Engineer: The target is the SseB protein N-terminal domain-containing protein from Kitasatospora. Its site spans several strands, the loops around them and part of a helix.

The target sequence is MPGAELAERLVALHEGQIDSARVVLEFRRSAVLVPTRGGEPLAADLGGVQWLYAFTGEDALMRYAQAGELGPEVPYLTVYGWRLMDVAVPAMGVPAGVAVDVAGPAPFLLPPVRGVVPDAVAVDRG

The starting binder, a nanobody, is QVQLVESGGGLVQAGDSLRLSCAASGRISRNSPMGWFRQAPGKERERVASIWEAMGLTDYADSVKGRFTISRDNAKRTLYLQMNTLKPEDTAVYYCAAQRYGRYDYWGQGTQVTVSS

Structure prediction before any mutation:
């Protein structure tokens, strides 16, 4: 199951049992579902950052789709988290991160900062 | 189909407070950000505040931090902007907006706020 261990890590983080560094590492090696429209990843725009949506499994994606305006079929790509962080985020050309399991009980943001995205596209370059 | 209608604007003096409301007709998901924008005469429209309720996040333009507060009442399908310590430079038409697919596709008609010195 894509993202099953990641989903467990997100719950553990939300309950205070692990820290976010553990979740970032788990995200990178997990396969996640990225919803698309017209072939492009869906995103949200907040705080000057484009947030790509990612989901730990089809149940998580369906919770998001049912809570929104999306129809019963949502096109998606399955990609490894490291590919989102190291390839897709830099290709955005603007500050970008990832929002995981939006509409779920344990959502998580991977912000465009050092340690999460490549240093060249991090917003906190020192 | 979503329609957004702003209210609560008016003429006030510097230092006063106002609360803007944005009533939504139709379904607006908490899974996408909503926001308030403003446009002063001769200037580009600018973001004032945004809220992404599903993630528990808000964001503010530097010029309004500490003075303005965005909030949302899902039961009433209403977005609010509490504006305290108003200044003449806050004079603008204020717009409510909601995102679809990472872009602000739904916009209200706007409400005028005028702050006299």
């Amino acid at each position: 199951m894509p993202g099953a261990e990641l989903a467990e890590r997100l719950v553990a983080l939300h309950e205070g049992q692990i820290d976010s560094a553990r979740v970032v590492l788990e995200f990178r090696r997990s396969a996640v579902l990225v919803p698309t429209r017209g072939g492009e990843p869906l995103a949200a725009d907040l705080g000057g950052v484009q947030w790509l949506y990612a989901f730990t499994g089809e149940d998580a994606l369906m919770r998001y789709a049912q809570a929104g305006e999306l129809g019963p079929e949502v096109p998606y790509l399955t990609v490894y988290g490291w590919r989102l962080m190291d390839v897709a985020v830099p290709a955005m050309g603007v500050p970008a991160g990832v929002a995981v399991d939006v509409a779920g009980p344990a959502p998580f943001l991977l912000p465009p900062v050092r340690g999460v995205v490549p240093d060249a596209v991090a917003v906190d370059r020192g | 189909q979503v329609q957004l209608v702003e209210s609560g604007g008016g003429l006030v003096q510097a230092g006063d407070s106002l609360r803007l409301s944005c009533a939504a007709s139709g379904r607006i998901s908490r899974n996408s950000p909503m926001g308030w924008f403003r446009q002063a005469p001769g200037k580009e429209r600018e973001r004032v505040a945004s809220i992404w309720e599903a993630m528990g996040l808000t964001d503010y333009a530097d010029s309004v931090k500490g003075r303005f507060t965005i909030s949302r009442d899902n039961a009433k399908r209403t977005l609010y902007l509490q504006m305290n310590t108003l200044k003449p430079e806050d004079t603008a038409v204020y717009y409510c907006a909601a995102q679809r697919y990472g872009r602000y596709d739904y916009w209200g008609q706007g409400t005028q706020v005028t702050v006299s010195s």

Numbering is sequential along each chain. How do the two meet?

Analyst: Every structure and change in binding here is computed, not measured. The binder's CDR2 covers a hydrophobic patch, with Trp52 against the target's Ala44, Leu46, Trp51, Tyr53 and Ala99. CDR1 reaches the target helix at Tyr64 and Ala67, while CDR3 hydrogen-bonds to the target strand backbone at Ala43 and Asp45.

Engineer: With that as the working design, what do W52I and Y101Q do?

Analyst: They are predicted to impair binding severely. The binder gives up Trp52 on the hydrophobic patch and, in CDR3, Tyr101 against the target's Arg37, Leu42 and Leu70. Smaller side chains probably cannot replace those rings, but there is no reliable pose to inspect.

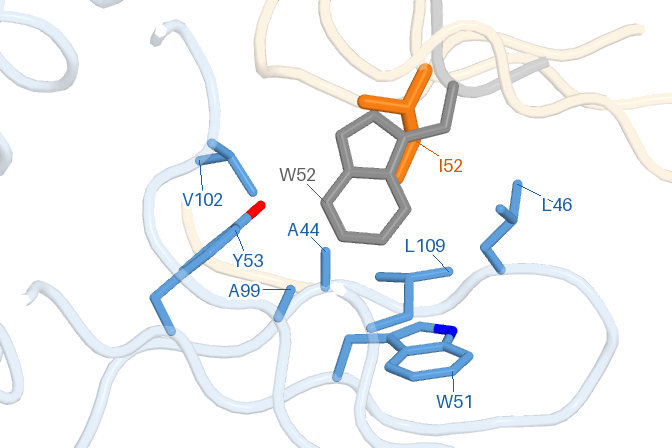
W52I near the target's Leu46, Trp51 and Tyr53, with the old side chain gray, the new one orange and target residues blue. The close-ups each come from a single predicted structure, whose polar contacts are dashed; some don't hold up in repeat predictions, and the text doesn't count them.

Engineer: What about N31W and S32W in CDR1?

Analyst: This mutant underperforms in silico. Binder position 31 loses its backbone hydrogen bond to the target's Tyr53 and its contact with Tyr64. The new Trp32 reaches target Gly68, but the binder's Pro33 leaves the target's Ala44 and Leu46, suggesting that two bulky rings displace the loop.

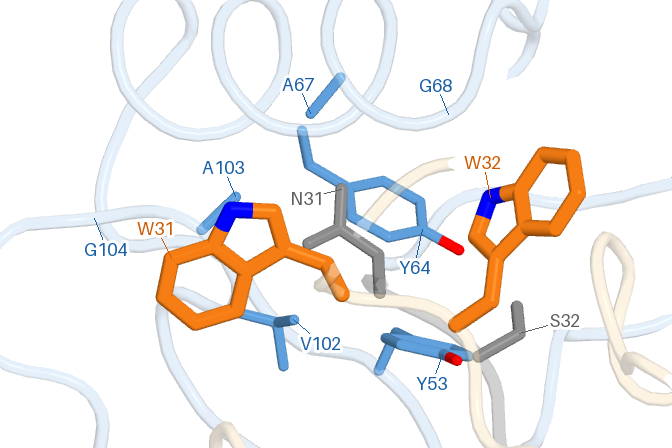
N31W and S32W beside the target's Tyr53, Tyr64 and Gly68.

Engineer: And P33I with L57I?

Analyst: Predicted binding diminishes sharply. The binder's Pro33 in CDR1 and Leu57 in CDR2 both normally rest on target Leu46. Isoleucine is also hydrophobic, so shape or proline's rigidity may matter, though no dependable pose emerges to show it.

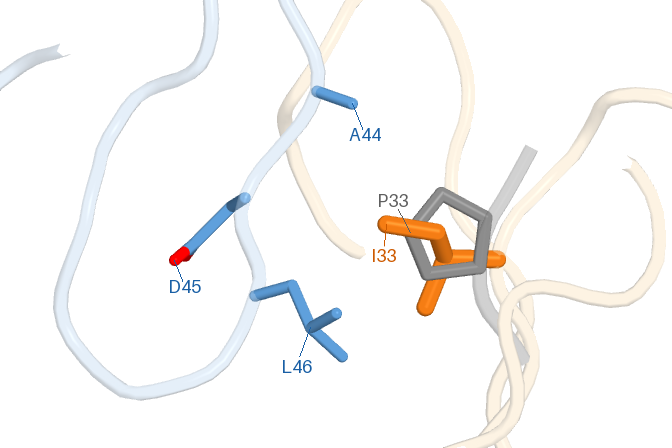
P33I beside the target's Ala44, Asp45 and Leu46.

Engineer: How do N31L and R100I fare?

Analyst: They are predicted to impair binding. The binder's Leu31 keeps the backbone bond to target Tyr53 and trades target Val102 for more of the helix. In CDR3, Ile100 removes a positive charge near target Arg37 but finds no lasting contact. Relieving repulsion should help, so the contacts leave this result unexplained.

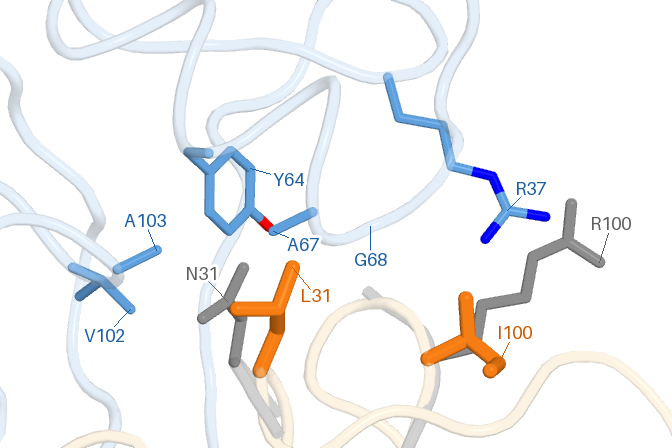
N31L and R100I with the target's Arg37, Tyr64 and Ala67.

Engineer: Suppose P33I is paired with W52N.

Analyst: The pair underperforms badly in silico and yields no trustworthy pose. A small, polar asparagine seems a poor cover for the target's hydrophobic patch, but its effect cannot be separated from losing the proline.

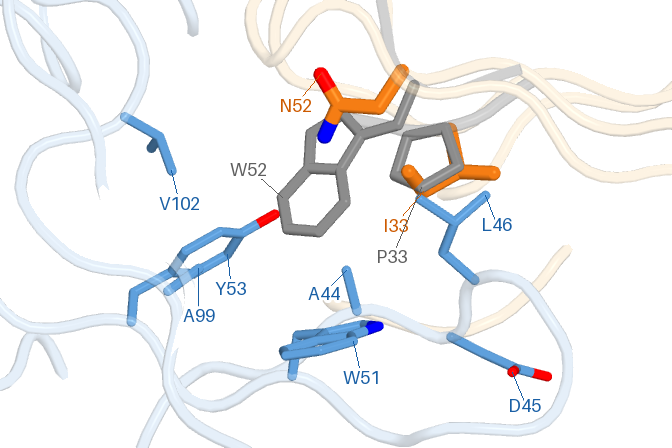
W52N and P33I near the target's Ala44, Leu46 and Trp51.

Engineer: What happens with I51M, W52V and Y101D?

Analyst: Binding is predicted to diminish greatly. The binder's Ile51 only grazes target Leu46 to begin with, so removing the two aromatic rings is the likelier cause. The mutant cannot be placed with confidence, leaving its contacts unknown.

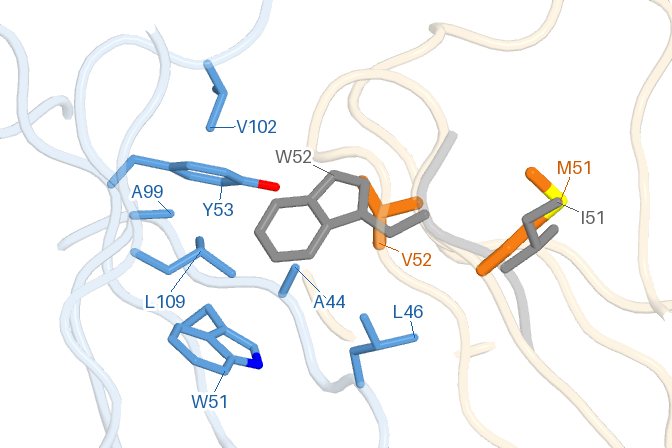
W52V and I51M near the target's Leu46, Trp51 and Tyr53.

Engineer: And M55F with Q99I?

Analyst: That combination is predicted to diminish binding. In CDR2, Phe55 keeps methionine's contacts with the target's Val102, Pro107, Phe108 and Leu109, and adds Ala99. However, Ile99 in CDR3 loses glutamine's hydrogen bond to the target's Asp45 backbone, and CDR1 loses hydrogen bonds too. The extra packing apparently fails to compensate.

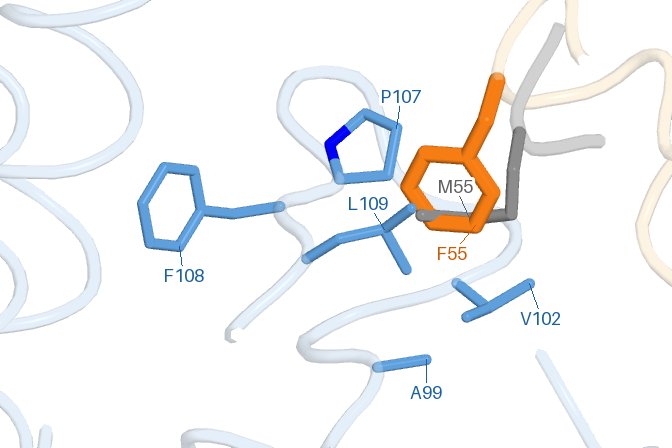
M55F among the target's Val102, Pro107, Phe108 and Leu109.

Engineer: What do S50D and Q99E do?

Analyst: They are predicted to boost binding, and both enter the working design. In CDR2, Ser50 hardly reaches target Leu46, whereas Asp50 lies against it and hydrogen-bonds to the neighbouring Gly47 backbone. The binder's Glu99 keeps the bond to target Asp45, with its packing shifted to Ala44. Carboxylates accept hydrogen bonds well from backbone amides, which may outweigh the bonds that CDR1 loses here.

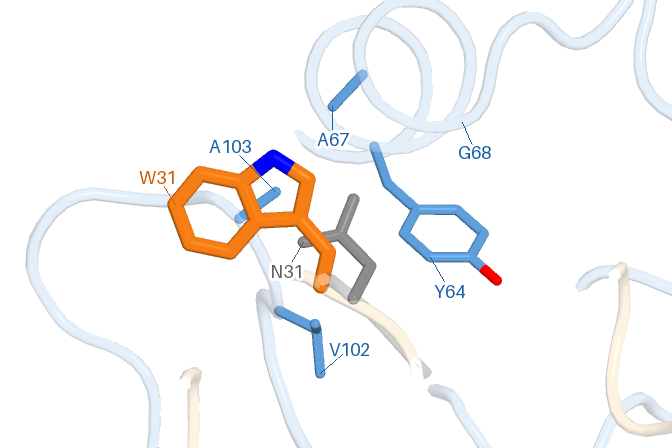
N31W, a mutation at a different position, near the target's Tyr64, Ala67 and Ala103.

Engineer: Before building on that, how do N31W and R100W compare with the starting design?

Analyst: They underperform it in silico. The binder's Trp31 sits on the target helix but loses the bond to target Tyr53, while Trp100 bonds through its backbone to the target's Arg37 and touches Gly68 and Leu70. Its CDR3 neighbours Tyr101 and Gly102 lose their hydrogen bonds, perhaps because the added bulk shifts the loop. The working design remains the one with S50D and Q99E.

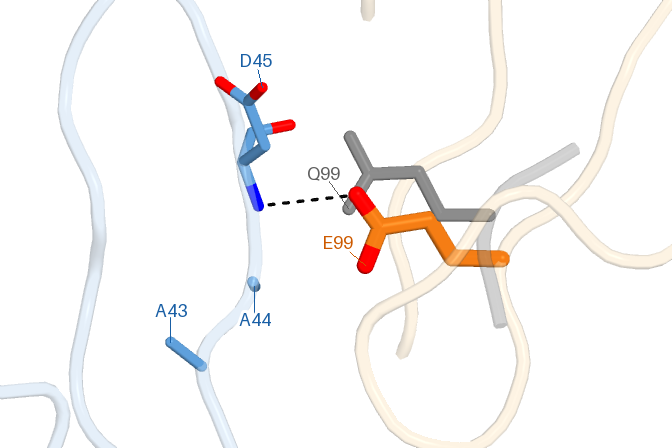
Q99E beside the target's Ala43, Ala44 and Asp45.

Engineer: From there, what about D50S, L57A and E99Q?

Analyst: The mutant underperforms the working design in silico. Restoring the binder's Ser50 forfeits the bond to target Gly47, although Gln99 still bonds to target Asp45. The short Ala57 scarcely reaches the target's Leu46 and Leu109 and loses Trp51. Either the reversions or the thinner packing could be responsible.

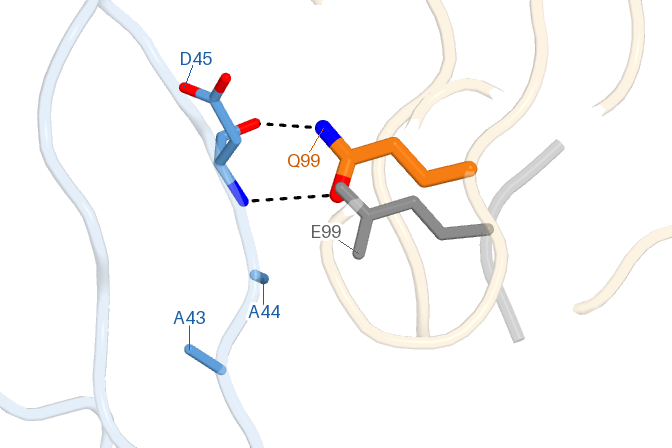
E99Q beside the target's Ala43, Ala44 and Asp45.

Engineer: How about D59L and G102Y?

Analyst: They are predicted to impair binding greatly. In CDR2, position 59 moves from target Gly47 to Leu46. In CDR3, Tyr102 touches the target's Leu42 and bonds to its Arg37 backbone, where glycine makes little contact, but the binder's Tyr101 loses its backbone bond to that arginine. Glycine may permit a loop shape that tyrosine resists, though the contacts alone do not explain so large a drop.

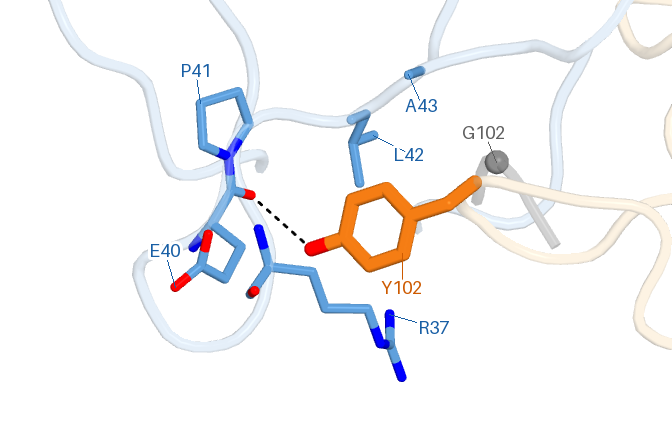
G102Y near the target's Arg37, Leu42 and Ala43.

Engineer: What comes of S32R, R100K and Y101W?

Analyst: This mutant outperforms in silico and becomes the working design. The binder's Arg32 forms a salt bridge with target Glu69, which serine cannot do. Its Trp101 retains the target's Arg37, Leu42 and Leu70 and extends to Tyr53, Tyr64 and Glu69. Binder Lys100 only brushes target Arg37, losing a backbone bond, while binder Gly102 gains backbone bonds to the target's Ala43 and Gln50. Charge pairing and broader packing may both contribute.

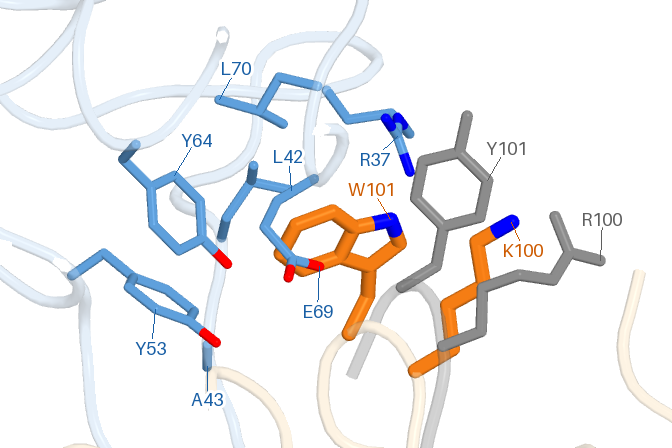
Y101W and R100K near the target's Arg37, Leu42 and Tyr64, with the old binder laid onto the new pose.

Engineer: And D50M with G102K?

Analyst: Predicted binding diminishes steeply. The binder's Met50 still touches target Leu46 but loses aspartate's bond to Gly47. Its Lys102 rests against target Ala43 without glycine's backbone bonds to that residue and Gln50. Packing alone seems a poor substitute for these hydrogen bonds.

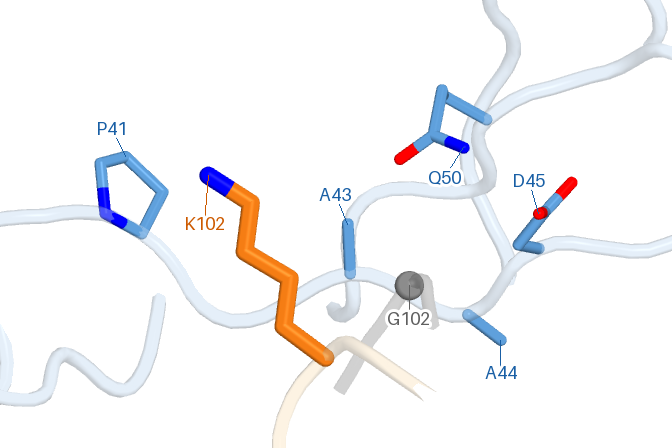
G102K near the target's Ala43, Asp45 and Gln50.

Engineer: What about N31T and W101Y?

Analyst: They are predicted to improve binding, and both are carried forward. Binder position 31 moves from the target's Glu69, Val102 and Ala103 onto the helix at Tyr64, Ala67 and Gly68. The restored Tyr101 keeps much of tryptophan's packing and hydrogen-bonds to the target's Tyr64 and Gly68 backbone. The binder's Ser29 and Arg32 also gain bonds to the helix, suggesting a closer fit for both loops.

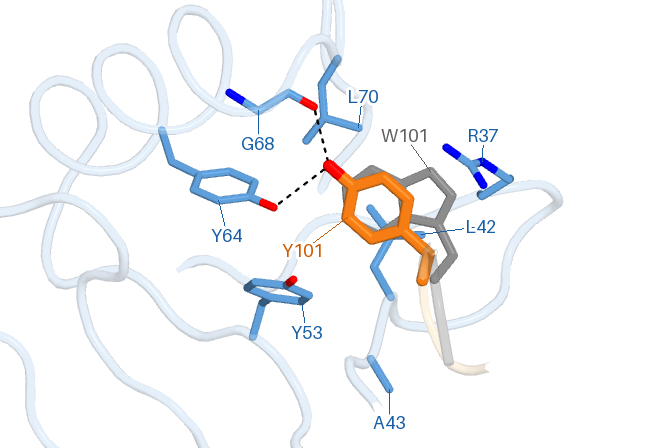
W101Y among the target's Leu42, Tyr53, Tyr64 and Gly68.

Engineer: How do W52L and Y101F fare?

Analyst: They underperform by a wide margin in silico, with no credible pose. Leucine offers the hydrophobic patch less surface than tryptophan, and phenylalanine lacks tyrosine's hydrogen-bonding hydroxyl. Either loss could matter.

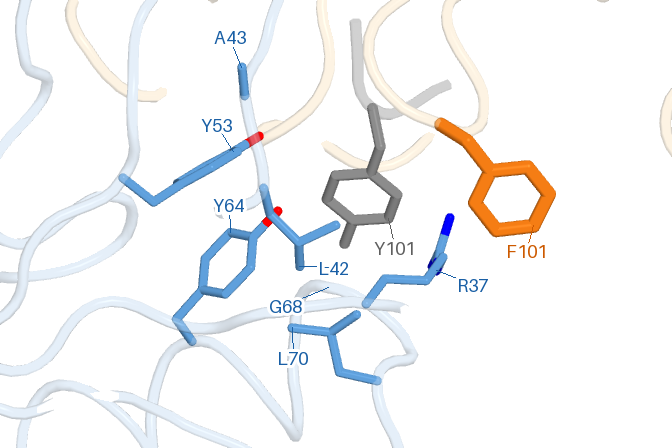
Y101F near the target's Tyr53, Tyr64 and Gly68, with the mutant laid onto the earlier design's pose.

Engineer: Which design is best overall?

Analyst: The one carrying N31T, S32R, S50D, Q99E and R100K. It far outperforms the start in silico, and its interface is predicted with confidence.

Its sequence is QVQLVESGGGLVQAGDSLRLSCAASGRISRTRPMGWFRQAPGKERERVADIWEAMGLTDYADSVKGRFTISRDNAKRTLYLQMNTLKPEDTAVYYCAAEKYGRYDYWGQGTQVTVSS

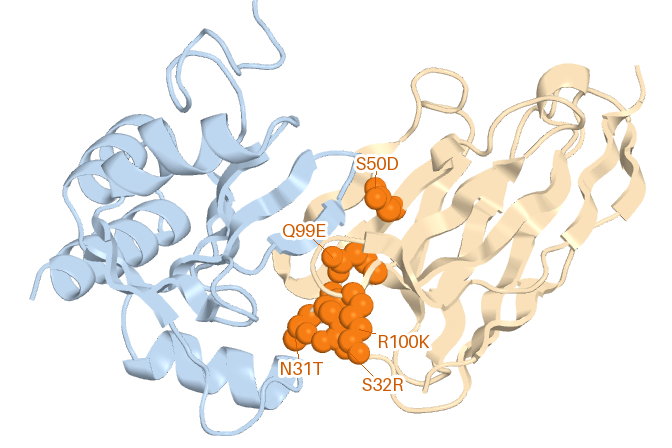
The whole final complex, with the target pale blue, the binder pale orange and side chains that differ from the start as orange spheres.

Engineer: So what does this target want from a binder?

Analyst: The predictions favor Trp52 on the target's hydrophobic patch, surrounded by the binder's Pro33, Met55 and Leu57. They also favor an aromatic at binder position 101, where tyrosine can both pack and hydrogen-bond to the target helix.

Around that core, they favor the binder's acidic Asp50 and Glu99 bonding to target backbone, Gly102 pairing with the target strand, a compact Thr31 on the helix, and Arg32 opposite target Glu69.

They disfavor shrinking binder position 52 or placing large side chains at 31 or 102. Because every mutant combines mutations, these preferences are inferences from groups of changes.